The antibody Fv in this design covered a broad stretch of beta sheet on a PAS domain-containing protein from Campylobacterota. The strands there offered exposed hydrophobic and aromatic side chains, interspersed with lysines and bordered by polar loops. No experiments were involved: both the structures and the effects on binding were computational predictions.

Target sequence: MHHPIALDVEYTFTKNLIYEIDLDGIITFANANFCDVTGFRKEELIGKNHRIFKHPDVPEALYQKLWSTNQELRQWFSTLKNMRRDGMYFWSDIHCTIKYDNDQKISGFIIVHKPTSKLNMQEEMERYAQYDTKMR

Starting Fv: VH: QVQLVQSGAEVKKPGASVKVSCKAFGYTFTSYFMHWVRQAPGQGLEWVGWINPNSGDTRYAQKFQGRVTMTRDTSISTAYMELSRLRSDDTAVYYCARGDSHLLDALDSWGQGTMVTVSS VL: DIQMTQSPSSVSASVGDRVTIACQASQYRGLLVNWYQQRPGKAPQLLIYADDFLLSGVPSRFSGSGSGTDFTLTINSLQPEDFATYYCQQHLLDVYTFGGGTKLEIK

In silico complex, binder last:
């Protein structure tokens, strides 16, 4: 299996990206925008864990906390550094929503990635650096 | 075809309660959240809360905590909103609206509205 | 709670004009904004969800965008049926908040 090496090169995008995961974190849907921006084909994403586009700069503890759901709220957000198939990075604001099946049981999550501001990126990079002093 | 049909207009005195119904047609009632949104005459939209018709769980806007109760009867695909201790500023059209998870819980179908008038 | 400040409160425009309506969120990032159209005496109707996804059957002259806390609805080449009140709405943290509305009137 090929693991891309992170490049210090930003990829920019303008349209919202949508993907879905199940309770085990396995990708079950990705829209065309998501495939275009991440550089993965749909068949490369479906059935894989969402960690396939986790950027190595994201501290593991923060990444795990991102997916600790508060089911009372049903929706939450974060700012996240992501890695493309080619190793370029992109920053996004993400909106996470609990996905329900036809019986209204929790079955996964729907995630939207939006372009983010320079301020949001800078704030999150500071959080990563502070957290990384404990993880390195 | 999705349709939400609400009960008729109500006139109430201050201090009374009102219960508005919303009957769902054309979809599986228990598969979508039901929301209530109100609109005072000449004003904008204000969210009141939602009910999960499958579980009966509810969430209310903070402004209505303690005064609103949302219930449902799944056997007749009907949602209810009851607002107590009515005041003149509760005069509004009350809408039910379906939350669609495929549209990230956007409100994709609305009832016709129920006018509730609170006057002495 | 997140407040949605919608501007302008009203707009006068002519058929064929391009109109942009704005919403600004008071806080948070990662918001998704929905847009509703309400014709006089009618219930609201969903036009756009998640900032920029057009509901099936909505004319392509409608478009939306969102960045940070700033969101817009654009109507290119206004038609007579577009004169209505428009509302933005968000529901981050499972609290539903509408903007104050923008009344679009014929000039």
């Amino acid at each position: 299996m090929h693991h891309p090496i992170a490049l210090d090169v930003e990829y920019t995008f303008t349209k919202n990206l949508i993907y879905e995961i199940d309770l085990d974190g396995i990708i079950t849907f990705a829209n065309a925008n998501f495939c275009d921006v991440t550089g993965f084909r749909k068949e490369e994403l479906i059935g894989k864990n969402h960690r396939i586009f986790k950027h190595p700069d994201v501290p593991e503890a923060l990444y795990q906390k991102l997916w600790s759901t508060n089911q009372e709220l049903r929706q939450w957000f974060s700012t996240l550094k992501n890695m493309r198939r080619d190793g370029m990075y992109f920053w996004s604001d993400i909106h996470c929503t609990i996905k329900y099946d036809n019986d209204q049981k929790i079955s996964g999550f729907i995630i939207v990635h939006k372009p983010t501001s320079k301020l949001n990126m800078q704030e999150e990079m500071e959080r990563y650096a502070q957290y990384d002093t404990k993880m390195r | 075809q999705v349709q939400l049909v609400q009960s008729g207009a109500e006139v109430k005195k201050p201090g009374a309660s009102v219960k508005v119904s919303c009957k769902a047609f054309g979809y599986t009632f228990t598969s979508y959240f039901m929301h209530w949104v109100r609109q005072a005459p000449g004003q904008g939209l204000e969210w009141v809360g939602w009910i999960n018709p499958n579980s009966g769980d509810t969430r209310y806007a903070q402004k209505f905590q303690g005064r609103v109760t949302m219930t449902r009867d799944t056997s007749i695909s009907t949602a209810y909103m009851e607002l107590s201790r009515l005041r003149s500023d509760d005069t509004a059209v009350y809408y039910c609206a379906r939350g669609d998870s495929h549209l990230l819980d956007a409100l994709d179908s609305w009832g016709q509205g129920t006018m509730v008038t609170v006057s002495s | 709670d997140i407040q949605m400040t919608q501007s302008p409160s009203s707009v006068s425009a002519s058929v064929g004009d391009r109109v942009t309506i704005a919403c600004q969120a008071s806080q948070y990032r990662g918001l998704l904004v929905n847009w509703y159209q309400q014709r006089p005496g009618k219930a609201p109707q969903l036009l756009i969800y998640a900032d920029d996804f057009l509901l099936s059957g909505v004319p392509s002259r409608f478009s939306g965008s969102g960045s940070g806390t700033d969101f817009t609805l654009t109507i290119n080449s206004l038609q007579p049926e577009d004169f209505a009140t428009y509302y933005c709405q968000q529901h981050l943290l499972d609290v539903y908040t509408f903007g104050g509305g923008t009344k679009l009137e014929i000039k």

Residues are numbered sequentially along each chain, without an antibody numbering scheme. Binder residues carry a VH or VL label, and unlabelled residues belong to the target.

In the starting model, VH L104 rested on I110 and V112, while VL L32 lay against H95, V112 and K114. Several VL side chains gathered around F77. Acidic residues supplied salt bridges, with VH D105 and VL D94 meeting R74, and VL D51 meeting K114. A script chose the substitutions, and each mutant was built on and compared with the running best, initially this starting Fv.

Changing R to K at position 29 of VL had essentially no effect on predicted binding. In CDR-L1, the arginine had leaned on F77 and N120, hydrogen-bonded to N120 and formed a salt bridge with E123. Lysine kept the positive charge but only the F77 contact. Meanwhile, VL Y28 settled against S117 and bonded to its backbone, which may have offset the losses. The substitution was not kept.

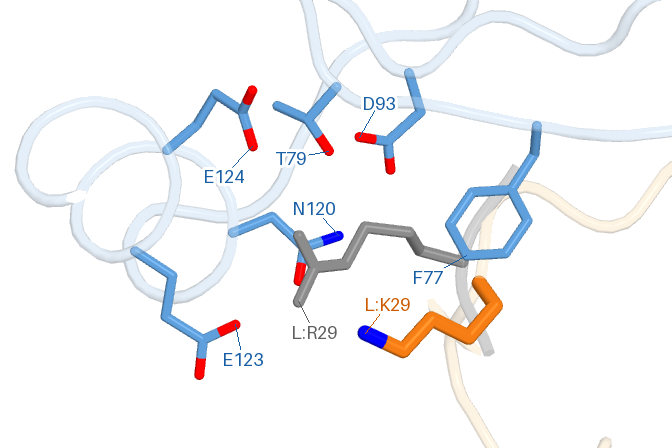
R to K at VL position 29 near target F77, N120 and E123, with the old side chain in gray, the new one in orange and target residues in blue. These views use one predicted model apiece and draw its polar contacts as dashes; the description keeps to bonds found in a majority of the models.

After L to F at position 104 of VH, predicted affinity was sharply reduced. This CDR-H3 leucine had sat on the hydrophobic pair I110 and V112, and with phenylalanine the complex could not be modelled reliably. Both side chains are hydrophobic, so the likely problem was shape, with a broad, rigid ring fitting poorly where a branched chain had been. Leucine stayed.

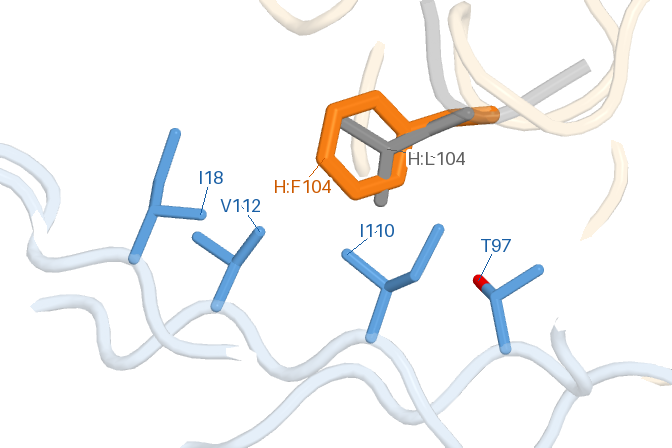
L to F at VH position 104, beside target I18, T97, I110 and V112.

For this binder, L to E at position 92 together with D to R at position 94, both in VL, was predicted to hinder binding. In CDR-L3, the leucine had touched W76 and F77, while the aspartate had contacted L73, paired with R74 and bonded through its backbone to Q75. No dependable bound arrangement emerged. Placing a charge against aromatic rings and reversing one beside R74 could each have been costly, but their effects could not be separated. Both were discarded.

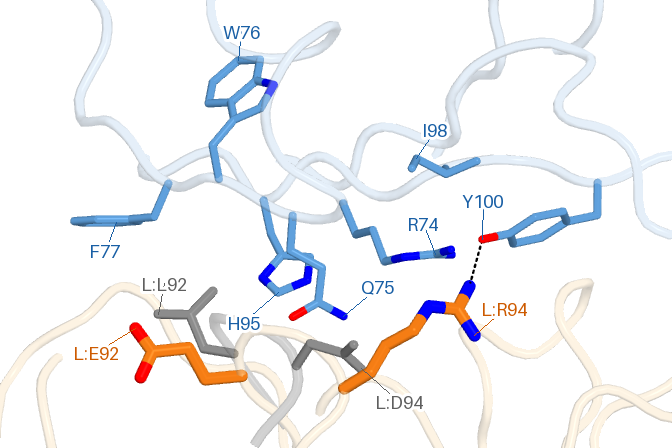
L to E at VL position 92 and D to R at VL position 94, with target R74, Q75, W76 and F77.

The computed effect of D to R at position 52 of VL was strongly unfavorable. The CDR-L2 aspartate had rested against N16, and the mutant's placement on the target was uncertain. With K15 next to N16, a long, positive side chain may have suited this loop much less than a short, negative one. The running best was unchanged.

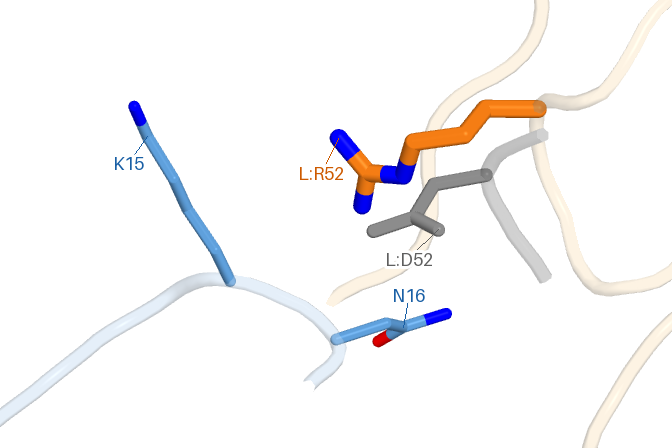
D to R at VL position 52, next to target K15 and N16.

The mutant combining S to E at position 31 of VH with L to T at position 92 of VL was predicted to bind far worse. The CDR-H1 serine had hydrogen-bonded to the backbone of N102, and the leucine had lain against W76 and F77. New contacts could not be assigned with confidence. Glutamate cannot donate a hydrogen bond as serine does, and threonine offers less hydrophobic surface than leucine, so either might have contributed. Neither was retained.

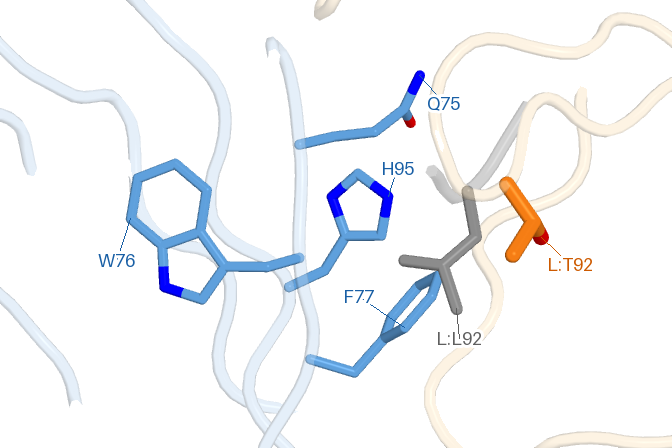
L to T at VL position 92, with target Q75, W76, F77 and H95.

Pairing S to V at position 31 of VH with L to I at position 93 of VL greatly weakened predicted binding. Valine removed the hydroxyl available to N102, while isoleucine moved a branch closer to the backbone at a CDR-L3 position that had only grazed L73 and Q75. Without a trustworthy model of the complex, the cause remained open, and the pair was dropped.

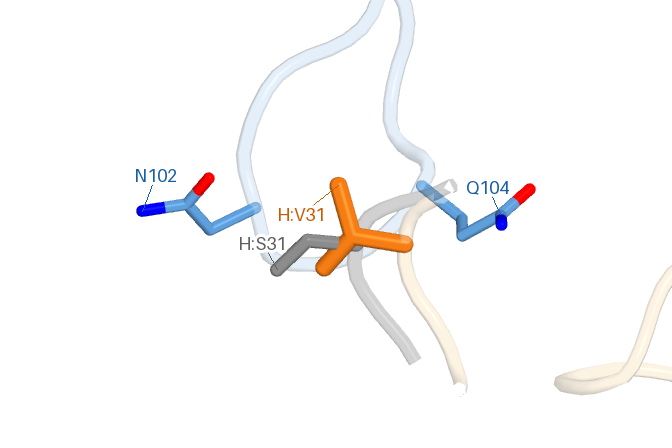
S to V at VH position 31, beside target N102 and Q104.

Following F to E at position 33 of VH, computed affinity fell steeply. The CDR-H1 ring had lain against R74 and Y100. Glutamate might seem a natural partner for that arginine, but no convincing complex resulted. Perhaps a partly buried charge was costly where R74 already had acidic partners. Phenylalanine remained.

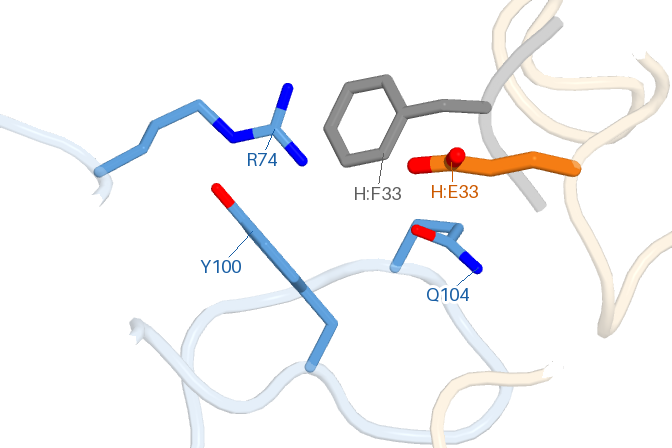
F to E at VH position 33, with target R74, Y100 and Q104.

In this Fv, R to K at position 29 plus Y to W at position 96, both in VL, was predicted to help binding. The lysine again kept only F77. In CDR-L3, tryptophan gave up the tyrosine's hydrogen bond to R74 and made no lasting target contact. Nearby, VL L93 gained a backbone hydrogen bond to Q75, while packing was lost between VL H91 and Q75, VL L92 and W76, and VL D94 and R74.

Since the lysine alone had been neutral, the gain probably came from the tryptophan or the combination, although the contacts did not readily explain it. This mutant became the running best.

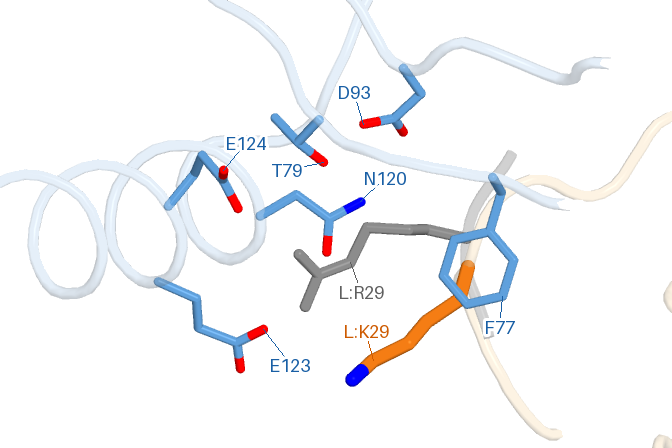
R to K at VL position 29, with target F77, N120 and E123.

On the new background, L to F at position 104 of VH had a strongly unfavorable predicted effect. Once more, replacing the leucine that covered I110 and V112 left no reliable bound structure. The repeat strengthened the inference that this patch had little room for a ring, and leucine was kept.

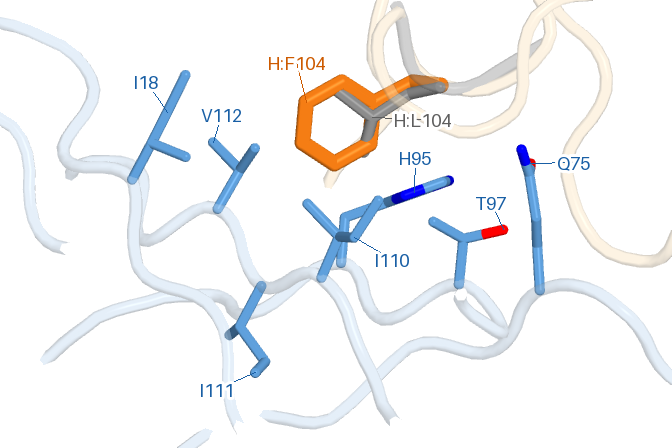
L to F at VH position 104, among target I18, H95, T97, I110 and V112.

The mutant with L to N at position 93 of VL was modelled as binding worse. The backbone hydrogen bond to Q75 disappeared, leaving asparagine only brushing L73, Q75 and W76, and VL K29 lost its contact with F77. Because the missing bond involved the main chain, leucine may have mattered by holding the loop in position. The substitution was rejected.

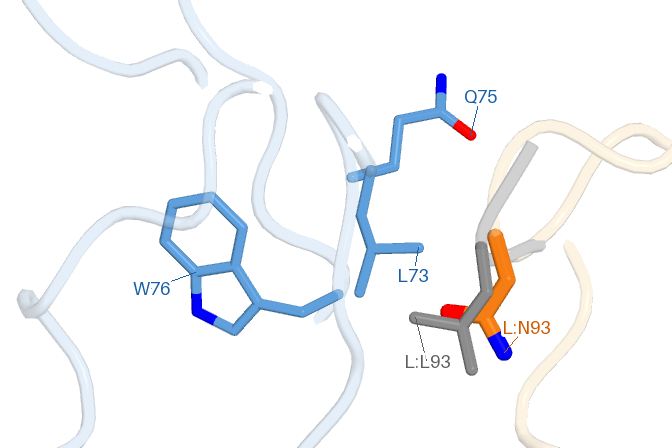
L to N at VL position 93, near target L73, Q75 and W76.

Substituting G to Y at position 30 of VL improved predicted binding. In the running best, this CDR-L1 glycine had made only glancing contact with F77 and H95. Tyrosine spread across F77, S78 and D93, hydrogen-bonded to T79 and bonded through its backbone to H95. A ring with a polar tip appeared well matched to this partly aromatic, partly polar stretch of sheet.

Elsewhere, VH H102 met K99, VL Y28 bonded to N120 and VL L93 reached F77, while VH F33 left Y100 and VL K29 left F77. The tyrosine joined the earlier pair in the running best.

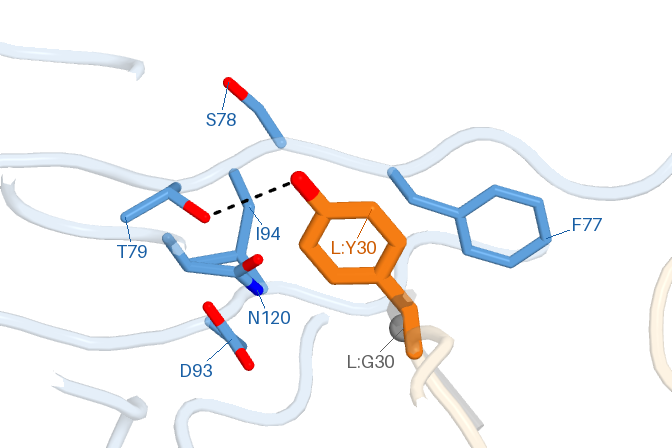
G to Y at VL position 30, with target F77, S78, T79 and D93.

With F to W at position 33 of VH, predicted affinity was about unchanged. Phenylalanine now touched only R74, whereas tryptophan also reached Y100 and hydrogen-bonded to Q104. The extra contacts brought no clear benefit, so the substitution was not carried forward.

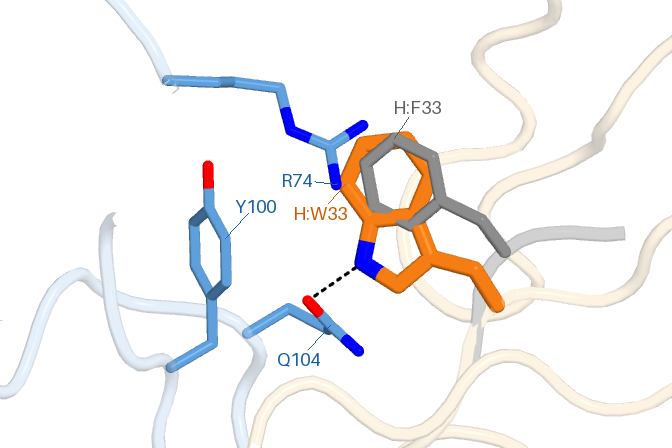
F to W at VH position 33, beside target R74, Y100 and Q104.

For this binder, L to M at position 92 of VL was roughly neutral in the binding prediction. Methionine lay against F77 just as leucine had, suggesting that either medium-sized hydrophobic side chain could serve. The running best kept its leucine.

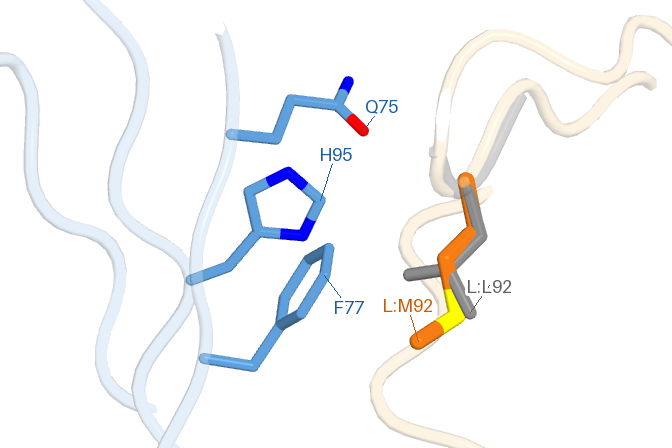
L to M at VL position 92, near target Q75, F77 and H95.

The computed effect of F to Q at position 33 of VH was close to neutral. Glutamine only skimmed R74, where the ring had made firmer contact, and VH H102 lost touch with K99. An aromatic residue therefore seemed dispensable. Glutamate's earlier result may have reflected its charge, though it was tested on a different background. Phenylalanine stayed.

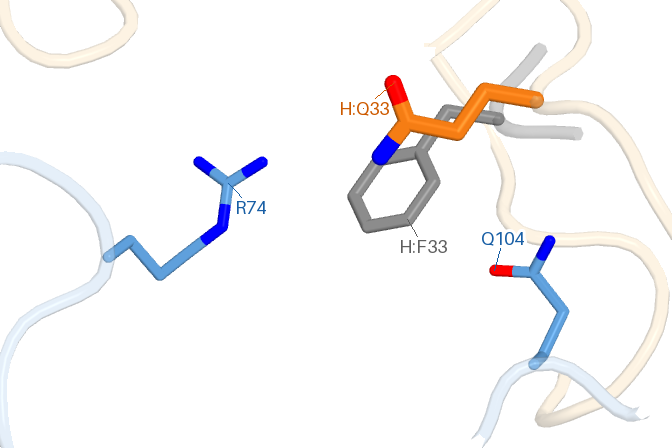
F to Q at VH position 33, with target R74 and Q104.

The mutant carrying S to R at position 31 of VH was predicted to bind worse. Arginine preserved both the packing against N102 and the position's backbone bond to Q104. It also hydrogen-bonded to N102, but no longer to that residue's backbone as serine had. A small hydroxyl may have fitted this loop more precisely than a long, flexible side chain, and serine was retained.

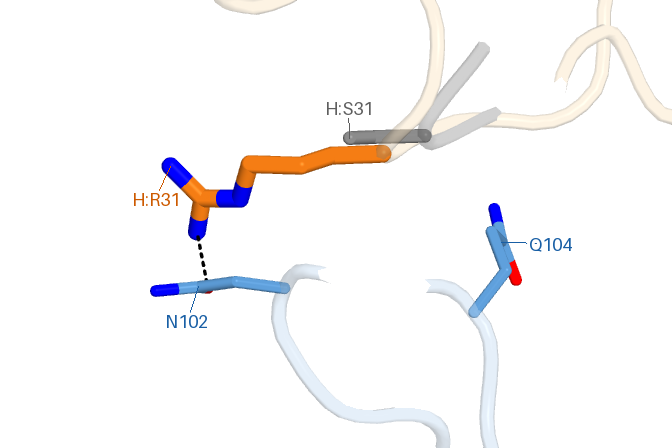
S to R at VH position 31, next to target N102 and Q104.

Changing Y to M at position 30 of VL greatly weakened predicted binding. Methionine still covered F77, S78 and D93, but the hydrogen bonds to T79 and H95 were gone. Filling the space was apparently insufficient, and tyrosine's hydroxyl and rigid ring may both have helped seat the loop. Tyrosine stayed.

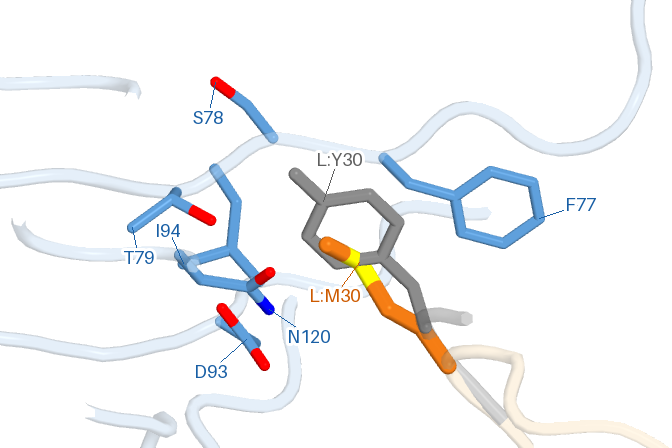
Y to M at VL position 30, with target F77, S78, T79 and D93.

After S to E at position 31 of VH and D to Q at position 51 of VL, expected affinity was much reduced. The serine had engaged N102 and Q104, while the CDR-L2 aspartate had bonded to N16 and paired with K114. The mutant could not be placed confidently. Neutral glutamine cannot form that salt bridge, but losing the serine could also have been responsible. Neither substitution was adopted.

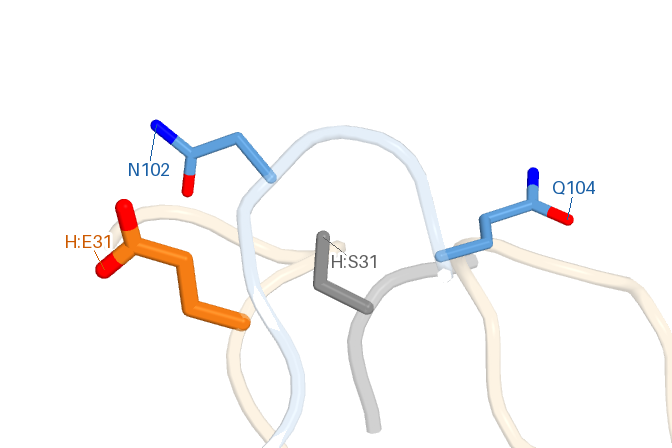
S to E at VH position 31, beside target N102 and Q104.

The best design overall kept the original VH and carried three VL substitutions: R to K at position 29, G to Y at position 30 and Y to W at position 96. It was predicted to bind far better than the start, with moderate confidence in the modelled interface.

Final Fv: VH: QVQLVQSGAEVKKPGASVKVSCKAFGYTFTSYFMHWVRQAPGQGLEWVGWINPNSGDTRYAQKFQGRVTMTRDTSISTAYMELSRLRSDDTAVYYCARGDSHLLDALDSWGQGTMVTVSS VL: DIQMTQSPSSVSASVGDRVTIACQASQYKYLLVNWYQQRPGKAPQLLIYADDFLLSGVPSRFSGSGSGTDFTLTINSLQPEDFATYYCQQHLLDVWTFGGGTKLEIK

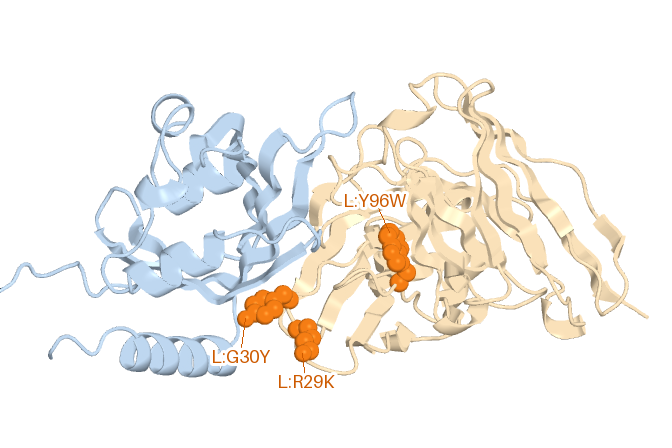
The whole final complex, with the target in pale blue, the binder in pale orange and side chains that differ from the start as orange spheres.

Against this target, the predictions favored tyrosine at VL 30 to cover F77 and bond to T79 and H95, leucine at VH 104 for I110 and V112, and a small serine at VH 31 for the N102 backbone. Beside F77 and Q75, they accepted leucine or methionine at VL 92 and preferred leucine to asparagine at VL 93. Tryptophan at VL 96 was favored alongside lysine at VL 29. They also supported keeping the aspartates at VL 51, 52 and 94, near K114, N16 and R74, although only VL 52 was tested alone.

The choices to avoid were phenylalanine at VH 104, methionine in place of the VL 30 tyrosine, arginine at VH 31 or VL 52, and glutamate at the otherwise tolerant VH 33. Overall, the models favored well-fitted hydrophobic side chains on the sheet, backed by specific hydrogen bonds and acidic partners for the target's basic residues.